Designing an antibody against a bacterial YdhG-like protein

The target is a bacterial protein containing a YdhG-like domain. The site spans a helix near its N-terminus, several strands and neighboring loops.

Target sequence: MPSQRINQLLEDIQFLNPAHFELLQGVRKLVLELDRTMTEEVKYGGILFSANKAFCGIFAYSQHVSLEFSAGASLPDPHQILEGAGKLRRHIKLRSLPDAATKRVFEYLMAAYKMRAASA

Starting antibody Fv: VH: QVQLVQSGAEVKKPGSSVKVSCKASGGTFKNFDYSWVRQAPGQGLEYLGYIDDVDLETRYNQKFKGRVTITADKSTSTAYMELSSLRSEDTAVYYCARWYWGPIGDEQFDYWGQGTMVTVSS VL: DVVMTQSPLSLPVTLGQPASISCRSSQSLLDSFGYEPLYWFQQRPGQSPRRLIYKASNRVSGVPDRFSGSGSGTDFTLKISRVEAEDVGVYYCMQDLQDPYTFGQGTKLEIK

The predicted pose of the binder on its target:
Amino acid sequence: MPSQRINQLLEDIQFLNPAHFELLQGVRKLVLELDRTMTEEVKYGGILFSANKAFCGIFAYSQHVSLEFSAGASLPDPHQILEGAGKLRRHIKLRSLPDAATKRVFEYLMAAYKMRAASA
Amino acid sequence: QVQLVQSGAEVKKPGSSVKVSCKASGGTFKNFDYSWVRQAPGQGLEYLGYIDDVDLETRYNQKFKGRVTITADKSTSTAYMELSSLRSEDTAVYYCARWYWGPIGDEQFDYWGQGTMVTVSS
Amino acid sequence: DVVMTQSPLSLPVTLGQPASISCRSSQSLLDSFGYEPLYWFQQRPGQSPRRLIYKASNRVSGVPDRFSGSGSGTDFTLKISRVEAEDVGVYYCMQDLQDPYTFGQGTKLEIK
């Protein structure tokens, strides 16, 4: 069961931008399907995900939804989709549901998920 | 649009207690923690604790162990902070703040009450 | 407790000139997801504090773009590119990585 804080966050996102709500929920479903032990936490205005180890988060910003990878700098990026200049984090900006396919969100999610286990 | 209005100033004797109220109006009483912060005259800010207004769970600064109690009443949109066993060092302006933990936009914003002066003197 | 140390504690600035405020934490603020919960607050004379910056470098909506935050780990900076009269007040950094949340001592910005 998602926590009450997750539900309240989702209600606010839906109220402020229904399109971003649908987009975030679509990506969230992909993350949750990676591992049945996946946990969710509301922090920094978004949802952070862990399966033994934290690896990604989803944020609904005013102009886009951001899928952020905690160790994104180490991810293979053969399609040059990842954005960000930080030491560790990279992100994918999504503005519509088709962007999830166009920007290969599932491929990057699977790679990030697998990478979290290798560094255990 | 959100406004937090605190109860008025209080003068207290050492050893007594004070209870400060913080009433929210405008916006929703969701997606915020009520936090309490104090400021002694001429000094900086000091965190006292918070209450999660979804689960009503509290966290307290251990420095005030046993002396601070934070509560909320959802039906009146009011949070309370009670400080017991007052000492002269507790003389300060006490602020409530709603610190946003929800989504949205590129920002994390907060709303603060006007402050409540509590003076502890014999 | 995480100790937050600001410098300078007093900052006289000429109108229109830049200002820079340093904040150092007693331990790294990097959390397990790679974020740093470091905040900057402004308290104008006679007013309640307000948040300017969250996650070290993100401006709160409505905060002028002359304010910027930077830094990582234990060293953080708030910059004001061109100080205006309304910027007078005390600036605090704060961390919420660990309980209790702690503030720096404050930096009082004044116009020369």
């Amino acid at each position: 069961m998602p926590s009450q804080r997750i539900n309240q966050l989702l209600e606010d996102i839906q109220f402020l931008n229904p399109a971003h709500f649908e987009l975030l929920q679509g990506v969230r479903k992909l993350v949750l399907e990676l591992d049945r032990t996946m946990t969710e936490e509301v922090k920094y205005g978004g949802i952070l995900f862990s399966a033994n180890k934290a690896f990604c988060g989803i944020f609904a910003y005013s102009q886009h939804v951001s899928l952020e990878f905690s160790a994104g700098a180490s991810l293979p990026d053969p399609h040059q989709i990842l954005e960000g200049a930080g030491k560790l984090r990279r992100h994918i900006k999504l503005r519509s549901l088709p962007d999830a396919a166009t920007k290969r969100v599932f491929e990057y999610l699977m790679a990030a998920y697998k990478m979290r286990a290798a560094s255990a | 649009q959100v406004q937090l209005v605190q109860s008025g100033a209080e003068v207290k004797k050492p050893g007594s207690s004070v209870k400060v109220s913080c009433k929210a109006s405008g916006g929703t009483f969701k997606n915020f923690d009520y936090s309490w912060v104090r400021q002694a005259p001429g000094q900086g800010l000091e965190y006292l604790g918070y209450i999660d207004d979804v689960d009503l769970e509290t966290r307290y600064n251990q420095k005030f162990k046993g002396r601070v109690t934070i509560t909320a009443d959802k039906s009146t949109s009011t949070a309370y902070m009670e400080l017991s066993s007052l000492r002269s060092e507790d003389t300060a302006v006490y602020y409530c703040a709603r610190w946003y933990w929800g989504p949205i936009g590129d920002e994390q914003f907060d709303y603060w009450g006007q402050g409540t002066m509590v003076t502890v003197s014999s | 407790d995480v100790v937050m140390t600001q410098s300078p504690l007093s900052l006289p600035v000429t109108l229109g000139q830049p200002a820079s405020i340093s904040c150092r934490s007693s331990q790294s603020l990097l959390d397990s997801f790679g974020y740093e919960p470091l905040y900057w607050f402004q308290q104008r004379p006679g007013q309640s504090p307000r948040r300017l910056i969250y996650k070290a470098s993100n401006r709160v909506s409505g905060v002028p773009d002359r304010f910027s935050g930077s830094g990582s780990g234990t060293d953080f900076t708030l910059k004001i590119s061109r100080v205006e009269a309304e910027d007078v007040g005390v600036y605090y950094c704060m961390q919420d990585l660990q309980d209790p949340y702690t503030f720096g001592q404050g930096t009082k910005l004044e116009i020369k």

All structures and binding effects here are computed, and none is measured. Numbering runs sequentially along each chain rather than by an antibody scheme. Each variant is built on and compared with the running best, initially the starting Fv.

If heavy-chain F29->L / I104->D is introduced, binding is predicted to improve. Heavy-chain F29 has no lasting contact, whereas leucine lies against target D12, F15 and L16, a largely hydrophobic patch. Heavy-chain position 104 goes from grazing target L16, G45 and A60 to resting on Y61. Either mutation could be responsible, and both enter the running best.

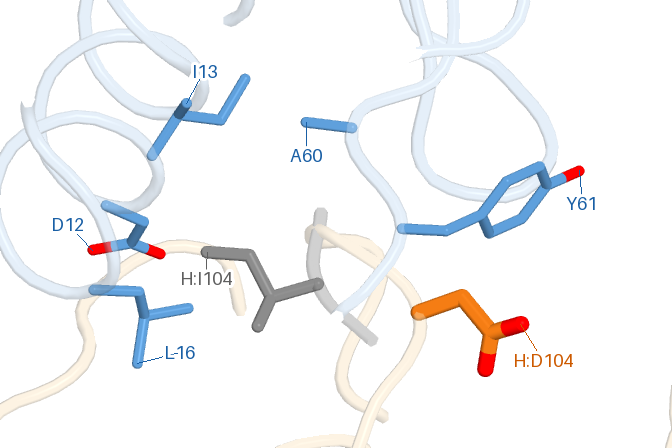
Heavy-chain I104->D, with the old side chain gray, the new one orange, and target residues including L16, A60 and Y61 blue. The close-ups each come from a single predicted structure, whose polar contacts are dashed; the text goes by what most predictions agree on, which may be fewer bonds.

Light-chain S32->Y / F33->M greatly weakens predicted binding and is dropped. Light-chain S32 only brushes target A54 and S70, while light-chain F33 nestles against target L48, F49 and A54. The variant cannot be placed reliably, so crowding by tyrosine and loss of the phenylalanine ring are only possible explanations.

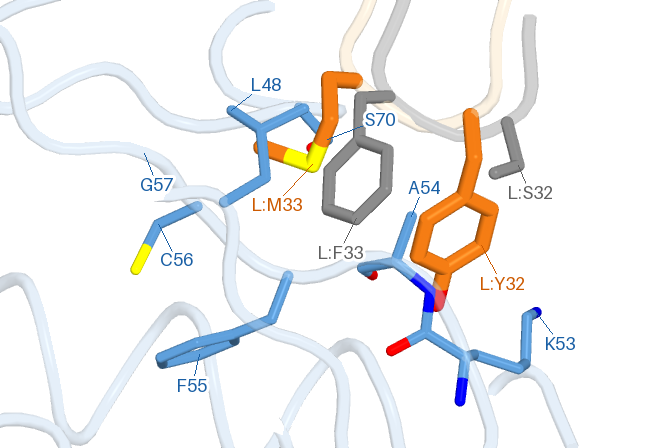
Light-chain S32->Y / F33->M laid onto the earlier pose, near target L48, A54 and S70.

For heavy-chain V54->G / Y100->N, predicted affinity is lower than for the running best, which stands. Glycine replaces valine's packing against target Q4 and Q8 with a backbone hydrogen bond to Q4. Asparagine loses tyrosine's hydrogen bond to target D12, and the backbones of heavy-chain K30 and N31 release D12 too. A new salt bridge from heavy-chain R98 to target D12 apparently cannot compensate.

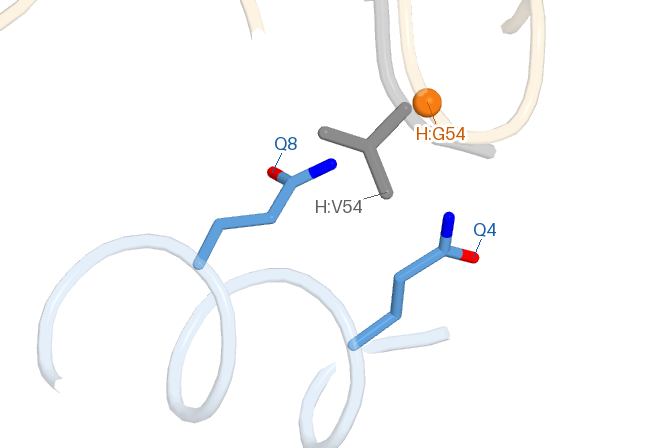
Heavy-chain V54->G beside target Q4 and Q8.

Binding is modelled for heavy-chain P103->G / light-chain S32->V, and the pair hurts it. Proline sits against target D12, I13 and L16, whereas glycine only skims the surface and may loosen the loop. Valine gains contact with target A54, but heavy-chain K30 and N31 again lose their backbone bonds to target D12. Neither mutation is kept.

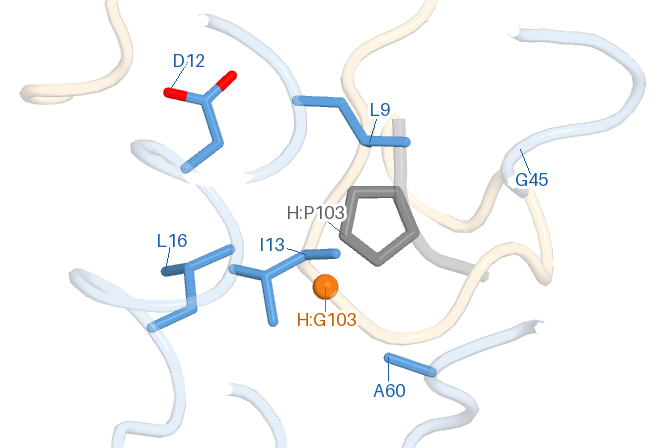
Heavy-chain P103->G near target D12, I13 and L16.

In predicted binding, the heavy-chain T28->I / P103->K variant is impaired, and it is set aside. Isoleucine meets target F15 as threonine does. Lysine keeps proline's contact with target L16 but loses D12 and I13, suggesting that a compact ring suits this helix better than a long, charged chain.

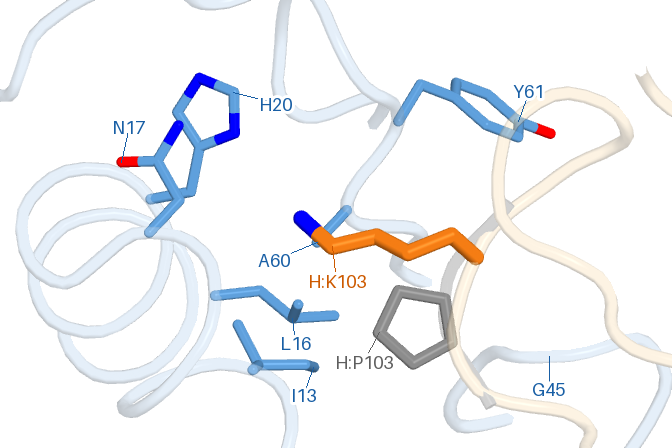
Heavy-chain P103->K near target I13, L16 and N17.

Heavy-chain N31->L / light-chain G34->A is computed to be favorable for binding. Leucine keeps the backbone hydrogen bond to target D12 and adds packing against R5, Q8 and L9. Alanine likewise keeps a backbone bond to target R89 while adding contact with L88 and R89. Both seem to fill space with nonpolar atoms without sacrificing those bonds, and both join the running best.

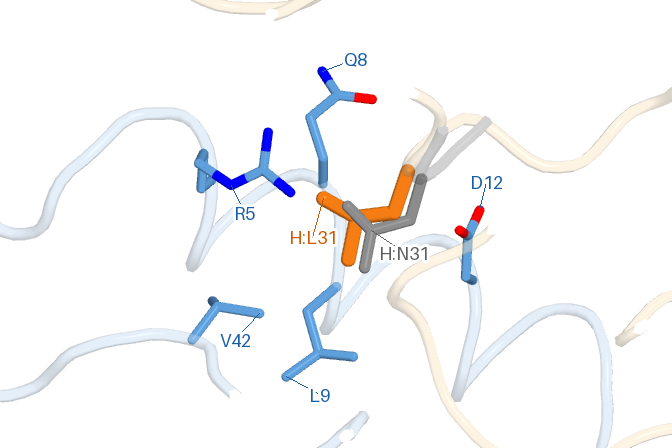
Heavy-chain N31->L among target R5, Q8, L9 and D12.

If heavy-chain L31->Q / D33->E is introduced, binding is expected to weaken. Glutamine retains most of leucine's contacts but trades packing against target R5 for a hydrogen bond to its backbone. Glutamate, despite its unchanged charge, loses aspartate's salt bridge to target R5. The added polarity or the unreplaced bridge could explain the decline, and the running best stays.

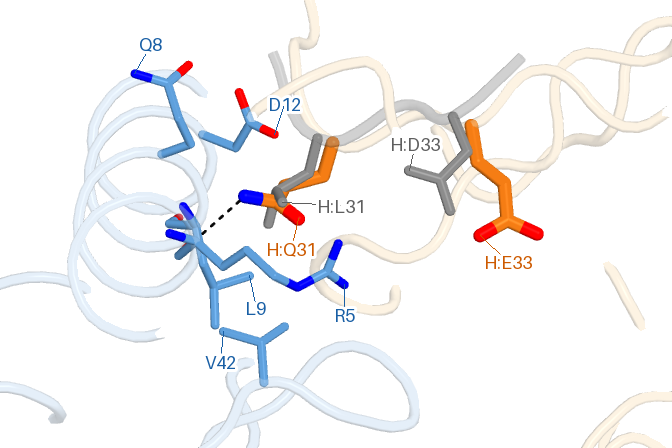
Heavy-chain L31->Q / D33->E near target R5, Q8 and L9.

Heavy-chain K30->S / L31->N sharply weakens modelled binding and is discarded. Serine gives up lysine's contacts with target Q8 and D12. Asparagine hydrogen-bonds to target R5 and still touches Q8, but leaves L9. Both backbone bonds to target D12 vanish, and heavy-chain T28 loses target F15, suggesting that the loop's hold on the helix has loosened.

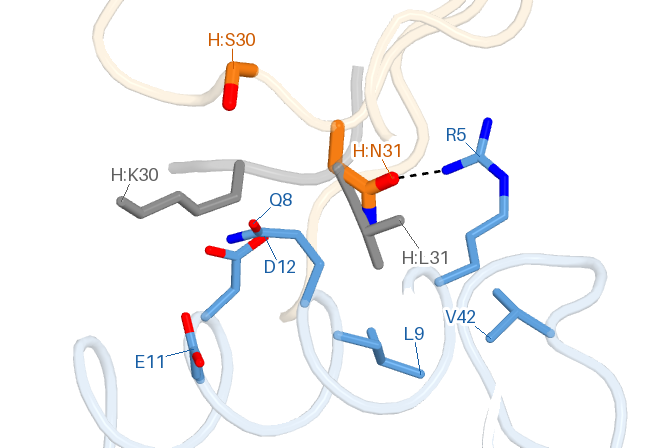
Heavy-chain K30->S / L31->N beside target R5, Q8, L9 and D12.

For heavy-chain L31->D / G102->S, predicted affinity is far lower, so the running best remains. No dependable structure of the complex emerges. Aspartate would replace leucine's nonpolar packing with a negative charge near target D12. Serine might crowd the spot where glycine grazes target L9 and G45, but both explanations are conjecture.

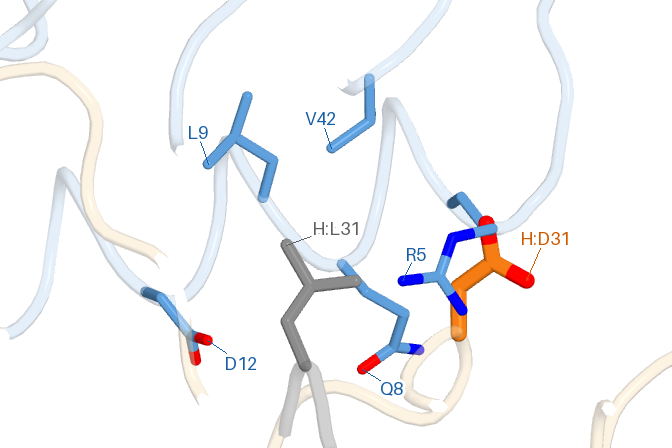
Heavy-chain L31->D laid onto the earlier pose, near target R5, L9 and D12.

Binding is computed for heavy-chain L29->F / L31->N, which hurts it badly and is not retained. Phenylalanine reaches the same target residues as leucine: D12, F15 and L16. Asparagine makes hydrogen bonds to target Q8 and D12 but abandons R5 and L9, and heavy-chain positions 30 and 31 lose their backbone bonds to target D12. These losses point toward the asparagine, although it is not tested alone.

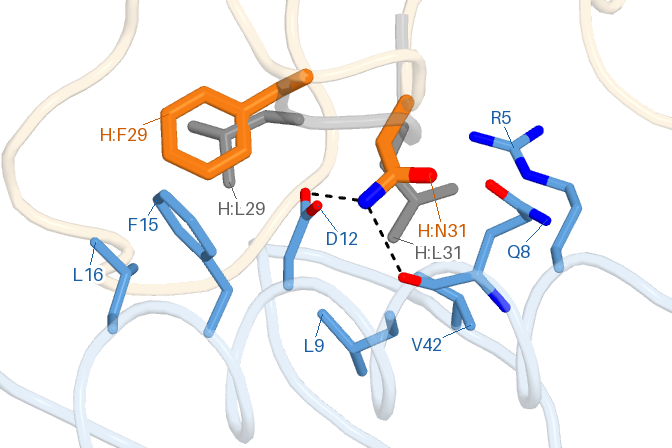
Heavy-chain L29->F / L31->N along target Q8, L9, D12, F15 and L16.

As for binding, the heavy-chain L29->F / light-chain A34->G variant is predicted to be impaired. Phenylalanine again preserves leucine's partners. Glycine keeps the backbone bond to target R89 but loses alanine's packing against L88 and R89, so the methyl group may matter. Heavy-chain Y100 and P103 also lose packing against target D12 and L9, respectively. The running best is unchanged.

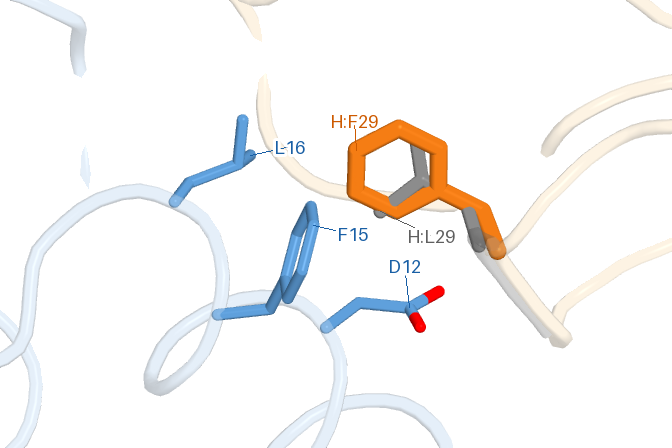
Heavy-chain L29->F beside target D12, F15 and L16.

Heavy-chain L29->V / light-chain F33->Q is predicted to be strongly unfavorable and is dropped. The shorter valine holds target D12 and L16 but misses F15. Glutamine stays against target L48 and A54 and adds hydrogen bonds to S70 and R89, yet loses F49. Extra polar bonds seem a poor exchange for contact with these aromatic rings.

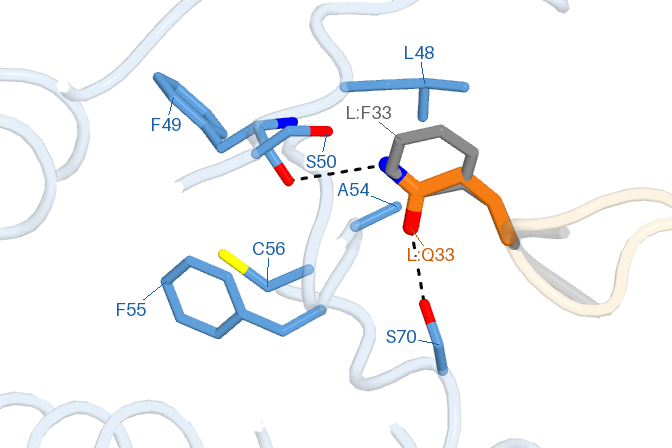
Light-chain F33->Q near target L48, F49, A54 and S70.

If heavy-chain D33->I / D52->S is introduced, binding is predicted to improve. Both aspartates give up salt bridges to target R5: isoleucine makes no persistent contact, and serine scarcely reaches it. However, heavy-chain D55 and E57 now form salt bridges to target R5, and heavy-chain W101 leans against it. The arginine may be better accommodated by these new partners. This variant becomes the running best.

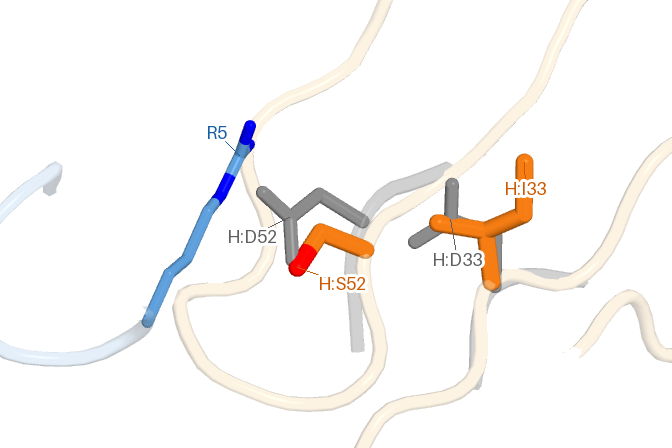
Heavy-chain D33->I / D52->S beside target R5.

Heavy-chain T28->S / light-chain Y35->R greatly weakens computed binding and is not kept. Serine preserves threonine's contact with target F15. Tyrosine lies against target Y44, F59 and R89 and hydrogen-bonds to E68, whereas arginine retains only Y44. The likely cost is losing that versatile ring, perhaps compounded by positive charge near target R89.

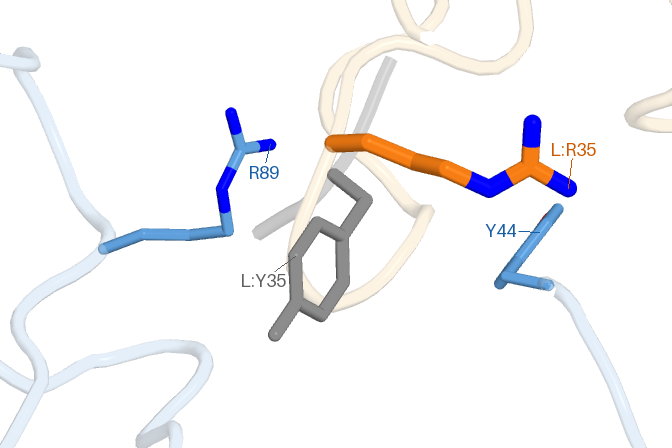
Light-chain Y35->R near target Y44 and R89, with the old binder laid onto the new pose.

For heavy-chain L29->F / D104->I, predicted affinity is similar to that of the running best, which is retained. Phenylalanine covers target D12, F15 and L16 as leucine does, while isoleucine exchanges aspartate's contact with target Y61 for D12, I13 and L16. This reverses the first variant at little apparent cost, so that pair's benefit seems to depend on the surrounding residues.

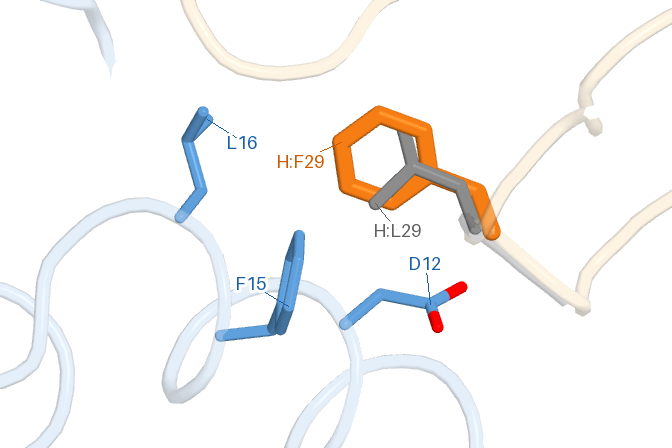
Heavy-chain L29->F against target D12, F15 and L16.

The best design overall carries heavy-chain F29->L / N31->L / D33->I / D52->S / I104->D and light-chain G34->A. It is predicted to bind far better than the starting Fv, and its interface is modelled with confidence.

Final sequence: VH: QVQLVQSGAEVKKPGSSVKVSCKASGGTLKLFIYSWVRQAPGQGLEYLGYISDVDLETRYNQKFKGRVTITADKSTSTAYMELSSLRSEDTAVYYCARWYWGPDGDEQFDYWGQGTMVTVSS VL: DVVMTQSPLSLPVTLGQPASISCRSSQSLLDSFAYEPLYWFQQRPGQSPRRLIYKASNRVSGVPDRFSGSGSGTDFTLKISRVEAEDVGVYYCMQDLQDPYTFGQGTKLEIK

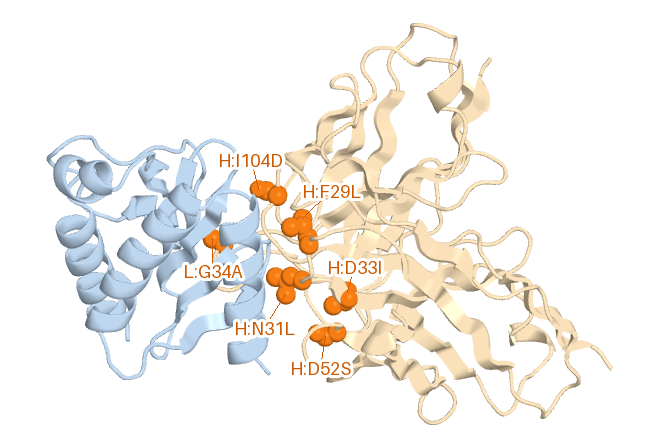
The final complex, with the target pale blue, the binder pale orange and side chains that differ from the start as orange spheres.

Because the mutations come in pairs, preferences at single positions remain inferences. Along the target helix, the predictions favor nonpolar heavy-chain residues: leucine at 31, proline at 103, and leucine or phenylalanine at 29. They also favor keeping heavy-chain V54 and the hydrogen bonds to target D12 from heavy-chain Y100 and the backbone at 30 and 31. Target R5 appears best served by acidic partners at heavy-chain 55 and 57.

On the strands and loops, the predictions favor light-chain F33 against target L48 and F49, a small light-chain A34 against target L88 and R89, and light-chain Y35 spanning target Y44, F59 and E68. They argue against polar or charged residues at heavy-chain 31, glycine or lysine at heavy-chain 103, and giving up either of those light-chain aromatic rings, even for extra hydrogen bonds.